# Mutating an antibody Fv against Q9V1V9

An aspartate sits on a helix of the target, the protein with UniProt accession Q9V1V9, with hydrophobic residues and several lysines nearby. The binder considered for this site is an antibody Fv.

The target sequence is: MSFVVIITGIPGVGKSTITRLALQRTKAKFKLINFGDLMFEEAVKAGLVNHRDEMRKLPLEIQRDLQMKVAKKISEMARQQPILLDTHATIKTPHGYLLGLPYEVIKTLNPNFIVIIEATPSEILGRRLRDLKRDRDVETEEQIQRHQDLNRAAAIAYAMHSNALIKIIENHEDKGLEEAVNELVEILDLAVKEYA

The starting design is: VH: QVQLVQSGAEVKKPGASVKVSCETSGYTFISYGISWVRQAPGHGLEWMGWISAYNGNTNYAQKLQGRVTMTTDTSTSTAYMELRSLRSDDTAVYYCARDRFYYYGMDVWGQGTLVTVSS VL: DIQMTQSPSSVSASVGDRVTITCRASQGISSWLAWFQHKPGKAPKLLIYAASSLQSGVPSRFSGSGSGTDFTLTISSLQPEDFATYYCQQADSFPYTFGQGTRLEIK

Here is the predicted structure of the unmutated complex.
Amino acid sequence: MSFVVIITGIPGVGKSTITRLALQRTKAKFKLINFGDLMFEEAVKAGLVNHRDEMRKLPLEIQRDLQMKVAKKISEMARQQPILLDTHATIKTPHGYLLGLPYEVIKTLNPNFIVIIEATPSEILGRRLRDLKRDRDVETEEQIQRHQDLNRAAAIAYAMHSNALIKIIENHEDKGLEEAVNELVEILDLAVKEYA
Amino acid sequence: QVQLVQSGAEVKKPGASVKVSCETSGYTFISYGISWVRQAPGHGLEWMGWISAYNGNTNYAQKLQGRVTMTTDTSTSTAYMELRSLRSDDTAVYYCARDRFYYYGMDVWGQGTLVTVSS
Amino acid sequence: DIQMTQSPSSVSASVGDRVTITCRASQGISSWLAWFQHKPGKAPKLLIYAASSLQSGVPSRFSGSGSGTDFTLTISSLQPEDFATYYCQQADSFPYTFGQGTRLEIK
């Protein structure tokens, strides 16, 4: 008796705008959780870090332990209300991409849906170039497409370890925002039946 | 094989200090904390404090604040607990335990060190 | 400090009995509770972590349950080697605290 929706997308797809608008319109009372924020909160409580940028410097075993604690906390919360979980499906490192959620974490979360927000590489590049706060290591359109392909592959791997359905929502620059929001709202509204 | 090996038994007079060592092996030392737990004769287990081997941060039981210091030496994978201004009610067996933070508990323990405080 | 209260203080039981020990926290600790077994002259041994997860190498007759403030350790069929003192310990926040212990004796 839980309803968990994972929402992911690479930087520049418009995920935060779609999420905010969908939460305003859905019939269900979702709790929005950022996985990384909760990990940081737990790490501070444990005396492991003082600043957020220390999180990626933690030994991998410690990061995995924090992920499991956060996953169990989210699973407990999901018994009381539906959860919209904002997280990264992949994490860029100097030596490649790391899957953001280990097998044991995904099993604990047991999501109903994994929603992937996507856009064309040119749209993503255009949005990234307009955002002056972005890292100067801007990906090419080809690299952006590969990143979206890998993000989708990670979501498929997560779905294999749960019974989650995968939904890809395209956020195009013309009238696509309203359609993307409506597609997400349709998924979120399914939670009403689980908690009725 | 994960092991925590503690220093030997000690006899101290009131007012002295004691420093117990806990030499670890068989795991990545900085990936865990070390908790110290003691048991006085006829009493239950008492948590004394914890130290992160990763960054040296500590948290001590309120009752022991000001009398206890916990340290680590990463080069030898060893944790230390020093208790100062000893009293007769500090007579106890002192344990170190590997502590994988709140989630996994204190999973591997040292053999214990008897500290006897007598006049 | 989070107070941990165990019940009962002691129990006498026979080999083969089902034994239940409870632990109550003075405030919510989610599932961050551990159970330890302690025999005279030996170090404590972790049995259960995160309220219900069985530590590697611990017999399956041991089980834990509960969340929030109320927790239970169950031994489904008592064996001769199970006579010991049992402690719960909250690991939600510093300072960590132990319950006062439950002594399990042979009848």

All structures and changes in binding here are computed, and none has been checked by experiment. Numbering runs sequentially along each chain, without an antibody scheme. Each variant is made from, and compared with, the incumbent, the best design so far. The starting design cannot be placed reliably on the target.

## Heavy-chain I30T and F101Y

What effect do heavy-chain I30T and F101Y have on binding? The predicted effect is neutral: the variant fares as poorly as the start. Each mutation adds a hydroxyl, in CDR-H1 and CDR-H3 respectively, but no dependable binding mode emerges. The start remains the incumbent.

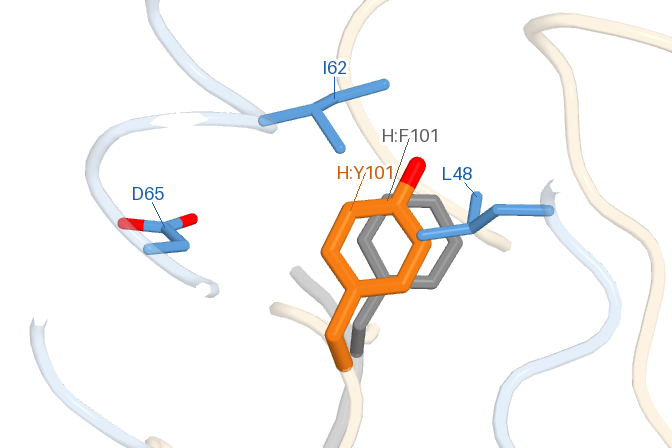
Heavy-chain F101Y is shown with target Leu48, Ile62 and Asp65, the old side chain in gray, the new in orange and the target residues in blue. Throughout, dashed lines are the polar contacts of just the one model drawn; the text counts only contacts that most of the models share.

## Heavy-chain I30T and Y104W

Does pairing heavy-chain I30T with Y104W give tighter binding? No, predicted binding stays equally poor. With a larger aromatic ring in CDR-H3, the placement is still uncertain, and neither mutation is kept.

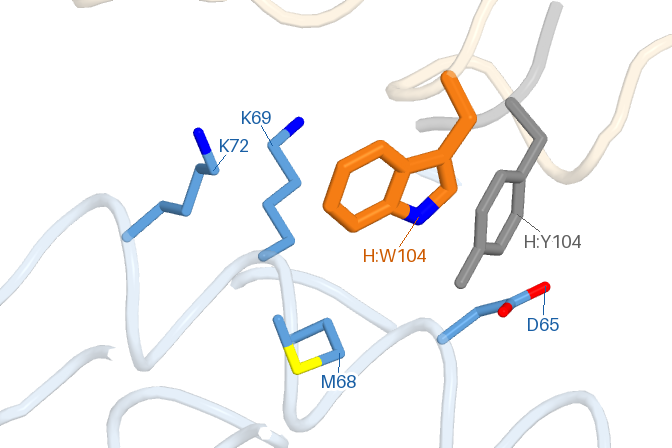
Heavy-chain Y104W is shown with target Asp65, Met68, Lys69 and Lys72.

## Heavy-chain I30T and light-chain Y96W

Do heavy-chain I30T and light-chain Y96W hurt or help? They are predicted to help, and both are carried forward.

The complex now has a credible arrangement, although heavy-chain Thr30 only grazes target Pro59 and light-chain Trp96, in CDR-L3, has no consistent target contact. These contacts do not explain the gain, and neither mutation is tested alone.

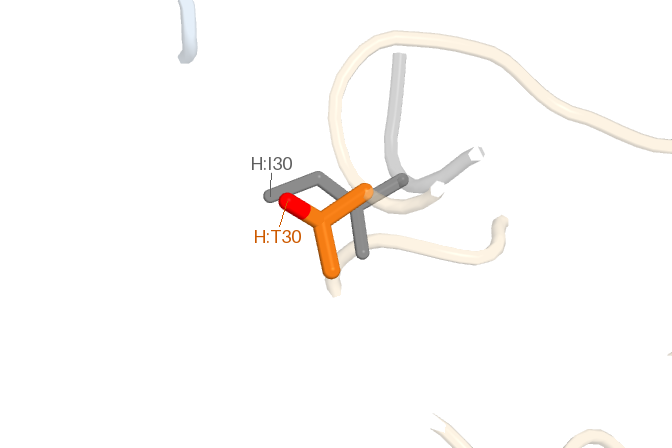
Heavy-chain I30T is shown, with no target residue near enough to draw.

## Heavy-chain Y103K and light-chain W32Q

Do heavy-chain Y103K and light-chain W32Q weaken binding? Yes, in the prediction they do, so the incumbent stays.

In the incumbent, heavy-chain Tyr103 rests against target Met68 and hydrogen-bonds through its backbone to target Asp65. Light-chain Trp32, in CDR-L1, lies against target Met68, Lys69 and Lys72. Aromatic faces suit methionine and the hydrocarbon stems of lysines, so exchanging both rings for flexible polar side chains may explain why the variant has no settled position.

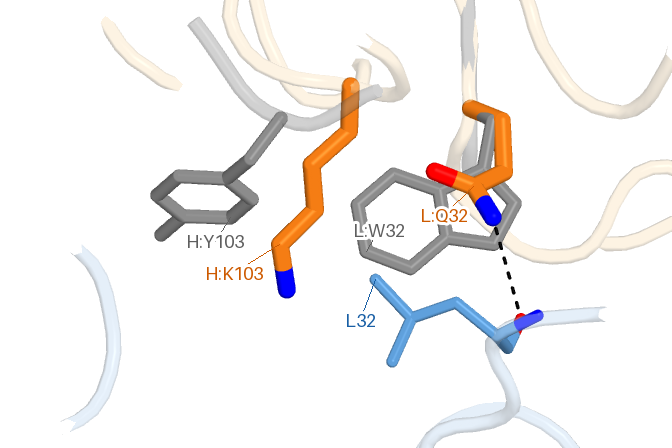
Light-chain W32Q and heavy-chain Y103K are shown with target Leu32, the old binder overlaid on the new pose.

## Heavy-chain Y54W and light-chain W96Y

Is a variant with heavy-chain Y54W and light-chain W96Y going to bind worse? Yes, it is expected to, and it is discarded.

Heavy-chain Tyr54, in CDR-H2, nestles against target Lys57, Leu58 and Pro59 and hydrogen-bonds to that lysine's backbone. The variant cannot be placed with confidence. Tryptophan's bulk and missing hydroxyl could be responsible, but so could the light-chain reversion.

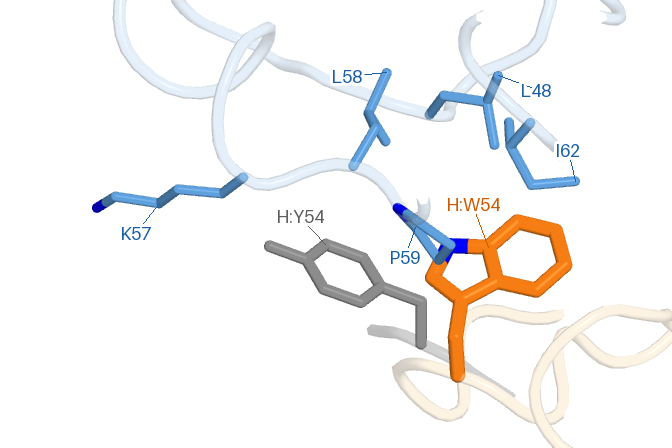
Heavy-chain Y54W is shown with target Leu48, Lys57, Leu58, Pro59 and Ile62.

## Light-chain F94W and W96Y

Is affinity likely to rise or fall with light-chain F94W and W96Y? It is predicted to fall, and the incumbent stands.

Beforehand, light-chain Phe94 just brushes target Ala46, while light-chain Trp96 has no lasting contact. Afterward the binding mode is uncertain. So little direct contact leaves the loss unexplained, though the shape of CDR-L3 may matter.

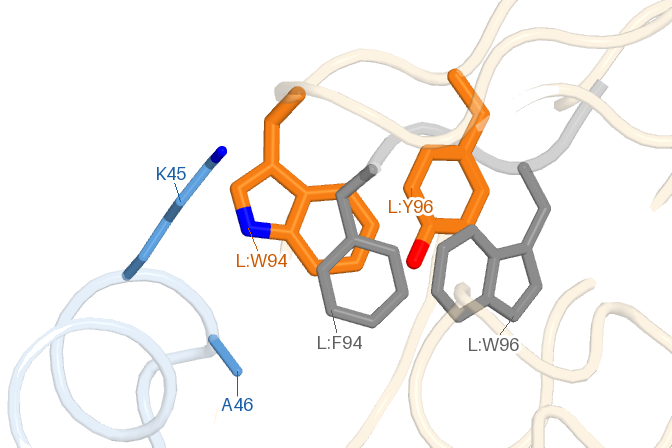
Light-chain F94W and W96Y are shown with target Lys45 and Ala46.

## Light-chain A91Y and W96Y

How do light-chain A91Y and W96Y affect binding? Very favorably: predicted binding improves greatly, making this variant the incumbent.

Neither position holds a steady target contact before or after, but the heavy chain's contacts shift. Heavy-chain Ser31 gains a hydrogen bond to target Glu61. Heavy-chain Tyr54 meets target Ile62 and gives up its bond to the target Lys57 backbone. Heavy-chain Asn55 switches its hydrogen bond from the backbone of target Leu48 to that of Gly47, and heavy-chain Trp50 leaves target Leu48.

This part of CDR-L3 commonly abuts the heavy chain, so the pair may act indirectly, by repositioning its loops.

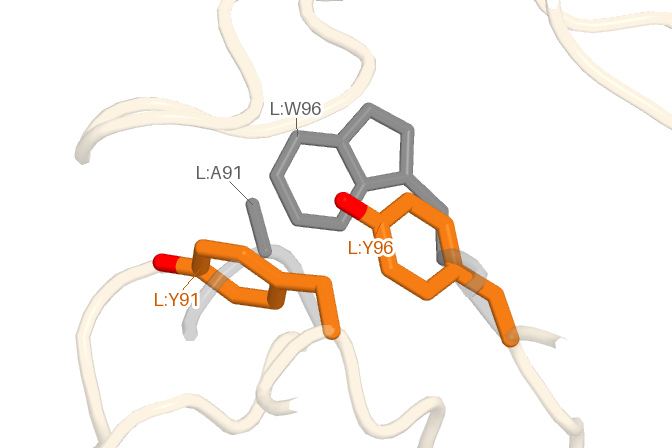
Light-chain A91Y and W96Y are shown, with no target residue near enough to draw.

## Heavy-chain Y103Q and Y104K

Do heavy-chain Y103Q and Y104K make the Fv bind more tightly? No, modelled binding is far weaker, and both are dropped.

The incumbent's heavy-chain Tyr103 covers target Met68, Lys69 and Lys72, while heavy-chain Tyr104 leans on target Asp65. Lysine might seem a good partner for that aspartate, yet the variant finds no reliable fit. Any attraction presumably fails to repay the loss of two broad rings.

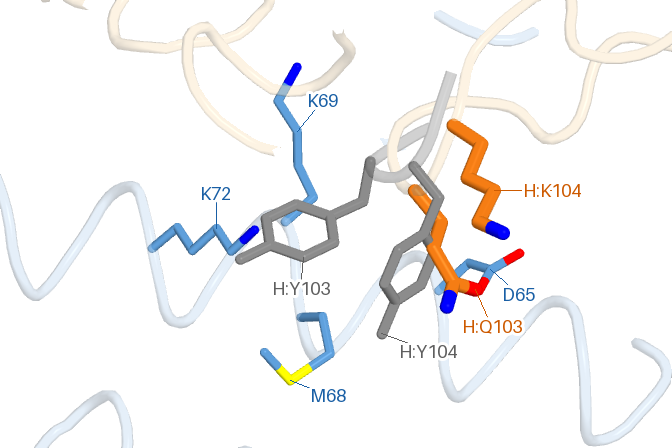
Heavy-chain Y103Q and Y104K are shown with target Asp65, Met68, Lys69 and Lys72.

## Heavy-chain Y104R and light-chain Y91A

Does combining heavy-chain Y104R with light-chain Y91A help or hurt? It hurts predicted binding badly, leaving the incumbent in place.

Arginine replaces the ring lying on target Asp65, but the resulting model is too uncertain to show a salt bridge. Light-chain Tyr91 has no regular target contact to lose, though it may give indirect support. The two effects cannot be separated.

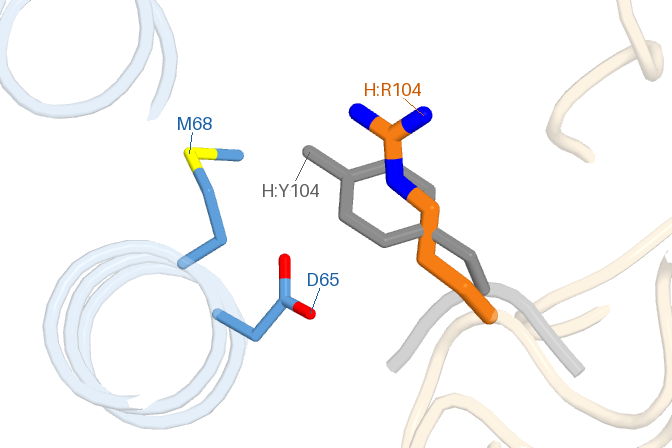
Heavy-chain Y104R is shown with target Asp65 and Met68.

## Heavy-chain Y102W and light-chain Y91A

Is binding weakened by heavy-chain Y102W with light-chain Y91A? Yes, the computed loss is large, and neither is kept.

Heavy-chain Tyr102 sits against target Ala46 and Leu48, whereas the variant has no trustworthy placement. Tryptophan may be too bulky for this hydrophobic spot, although removing light-chain Tyr91 again clouds the cause.

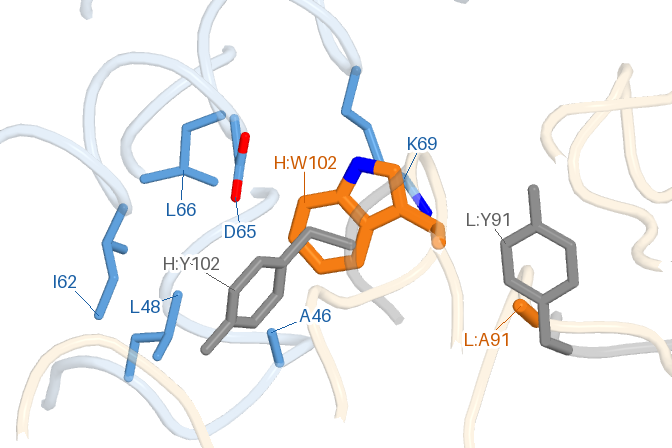
Heavy-chain Y102W and light-chain Y91A are shown with target Ala46, Leu48, Ile62, Asp65, Leu66 and Lys69.

## Heavy-chain G33H and light-chain Y91A

Will heavy-chain G33H with light-chain Y91A bind worse? No, it is predicted to bind better, and it becomes the incumbent.

Heavy-chain Gly33, in CDR-H1, has no stable target contact, but histidine there hydrogen-bonds to the backbone of target Ala46. Heavy-chain Trp50 now also meets that alanine, and heavy-chain Asn55 regains its bond to the target Leu48 backbone. Light-chain Ala91 only skims target Lys69.

A firmer hold on this stretch of backbone plausibly explains the gain, though the result belongs to the pair. Light-chain Tyr91 is evidently dispensable in this setting.

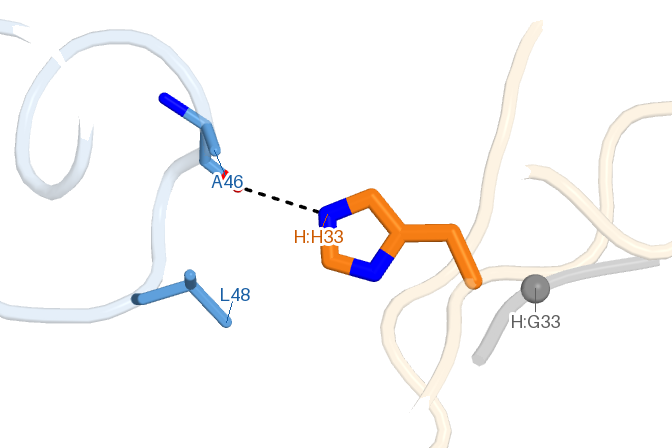
Heavy-chain G33H is shown with target Ala46 and Leu48.

## Heavy-chain H33G and R100K

Does the Fv stand to gain or lose affinity with heavy-chain H33G and R100K? It is expected to lose a great deal, so the incumbent remains.

Glycine cannot supply histidine's bond to target Ala46, and heavy-chain Arg100 forms a salt bridge with target Asp65. Lysine keeps the charge but lacks arginine's flat, multiply hydrogen-bonding tip. Either change could account for the variant's ill-defined binding mode.

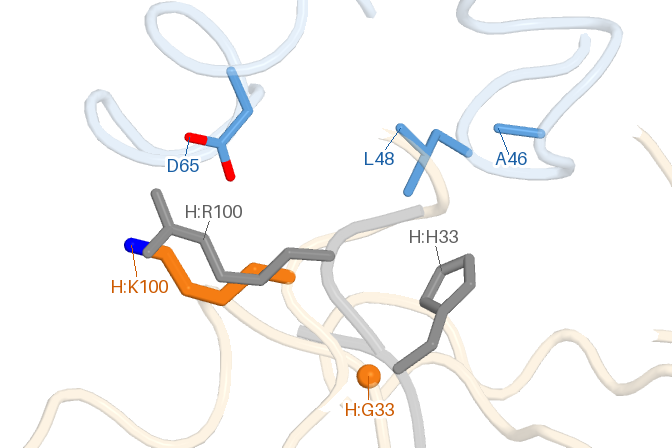
Heavy-chain H33G and R100K are shown with target Ala46, Leu48 and Asp65.

## Heavy-chain H33Y

What does heavy-chain H33Y alone do to binding? Predicted binding suffers severely, and histidine is retained.

With tyrosine replacing the hydrogen-bond partner of target Ala46, no convincing complex emerges. An aromatic ring is therefore not enough here. Histidine's smaller size and the placement of its nitrogens probably suit the gap to the target backbone.

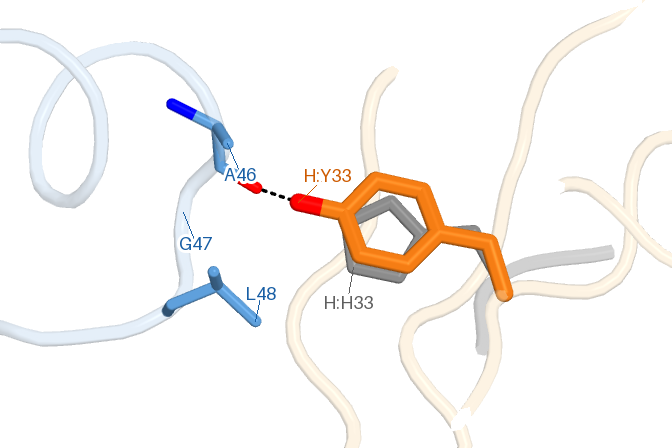
Heavy-chain H33Y is shown with target Ala46, Gly47 and Leu48.

## Light-chain S30H

Does the light-chain S30H variant bind more tightly than the incumbent? No, its predicted binding is weaker, and serine stays.

Light-chain Ser30, in CDR-L1, lightly touches target Glu76, while histidine keeps no regular contact. Elsewhere, heavy-chain Phe101 takes over from Tyr102 against target Leu48, Ile62 and Asp65. A mutation at the rim thus seems to shift CDR-H3 into a poorer fit, though the contacts do not reveal how.

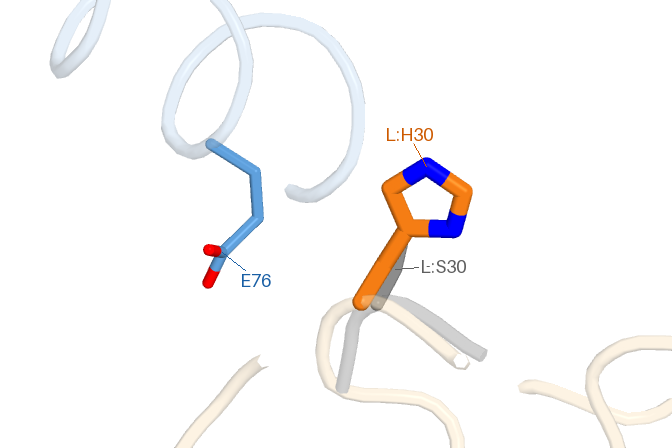
Light-chain S30H is shown with target Glu76.

## The resulting design and what the target wants

The best design overall is the variant made with heavy-chain G33H and light-chain Y91A: VH: QVQLVQSGAEVKKPGASVKVSCETSGYTFTSYHISWVRQAPGHGLEWMGWISAYNGNTNYAQKLQGRVTMTTDTSTSTAYMELRSLRSDDTAVYYCARDRFYYYGMDVWGQGTLVTVSS VL: DIQMTQSPSSVSASVGDRVTITCRASQGISSWLAWFQHKPGKAPKLLIYAASSLQSGVPSRFSGSGSGTDFTLTISSLQPEDFATYYCQQADSFPYTFGQGTRLEIK

Its light chain has returned to the starting sequence, leaving only heavy-chain I30T and G33H. It is predicted to bind far better than the start, with moderate confidence in the modelled interface.

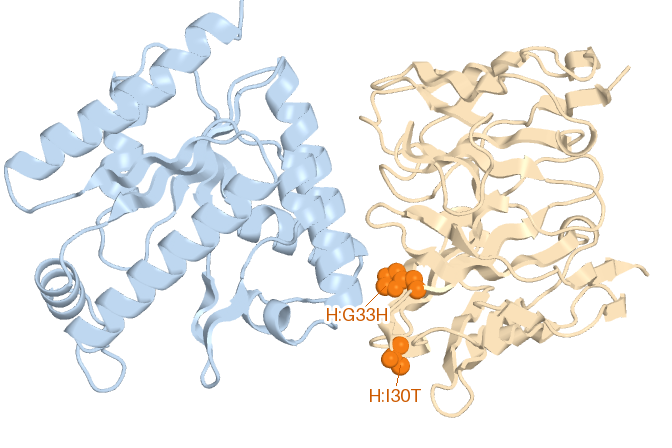
The whole final complex is shown with the target pale blue, the binder pale orange and the side chains that differ from the start as orange spheres.

The predictions favor compact hydrogen-bonding side chains facing the target backbone from Ala46 to Leu48: heavy-chain His33, Asn55 and Asn57. They pair target Asp65 with heavy-chain Arg100, target Glu61 with heavy-chain Ser31, and target Glu76 with light-chain Ser31.

Around these polar contacts they favor aromatic rings. Heavy-chain Tyr54 and Tyr102 cover the hydrophobic patch around target Leu48 and Ile62, while heavy-chain Tyr103 and Tyr104 and light-chain Trp32 line the target helix from Asp65 to Lys73.

They disfavor tyrosine at heavy-chain 33 and histidine at light-chain 30. On the less direct evidence of paired mutations, they also argue against exchanging the helix-facing rings for flexible polar or charged side chains, enlarging heavy-chain Tyr54, heavy-chain Tyr102 or light-chain Phe94 to tryptophan, and replacing heavy-chain Arg100 with lysine.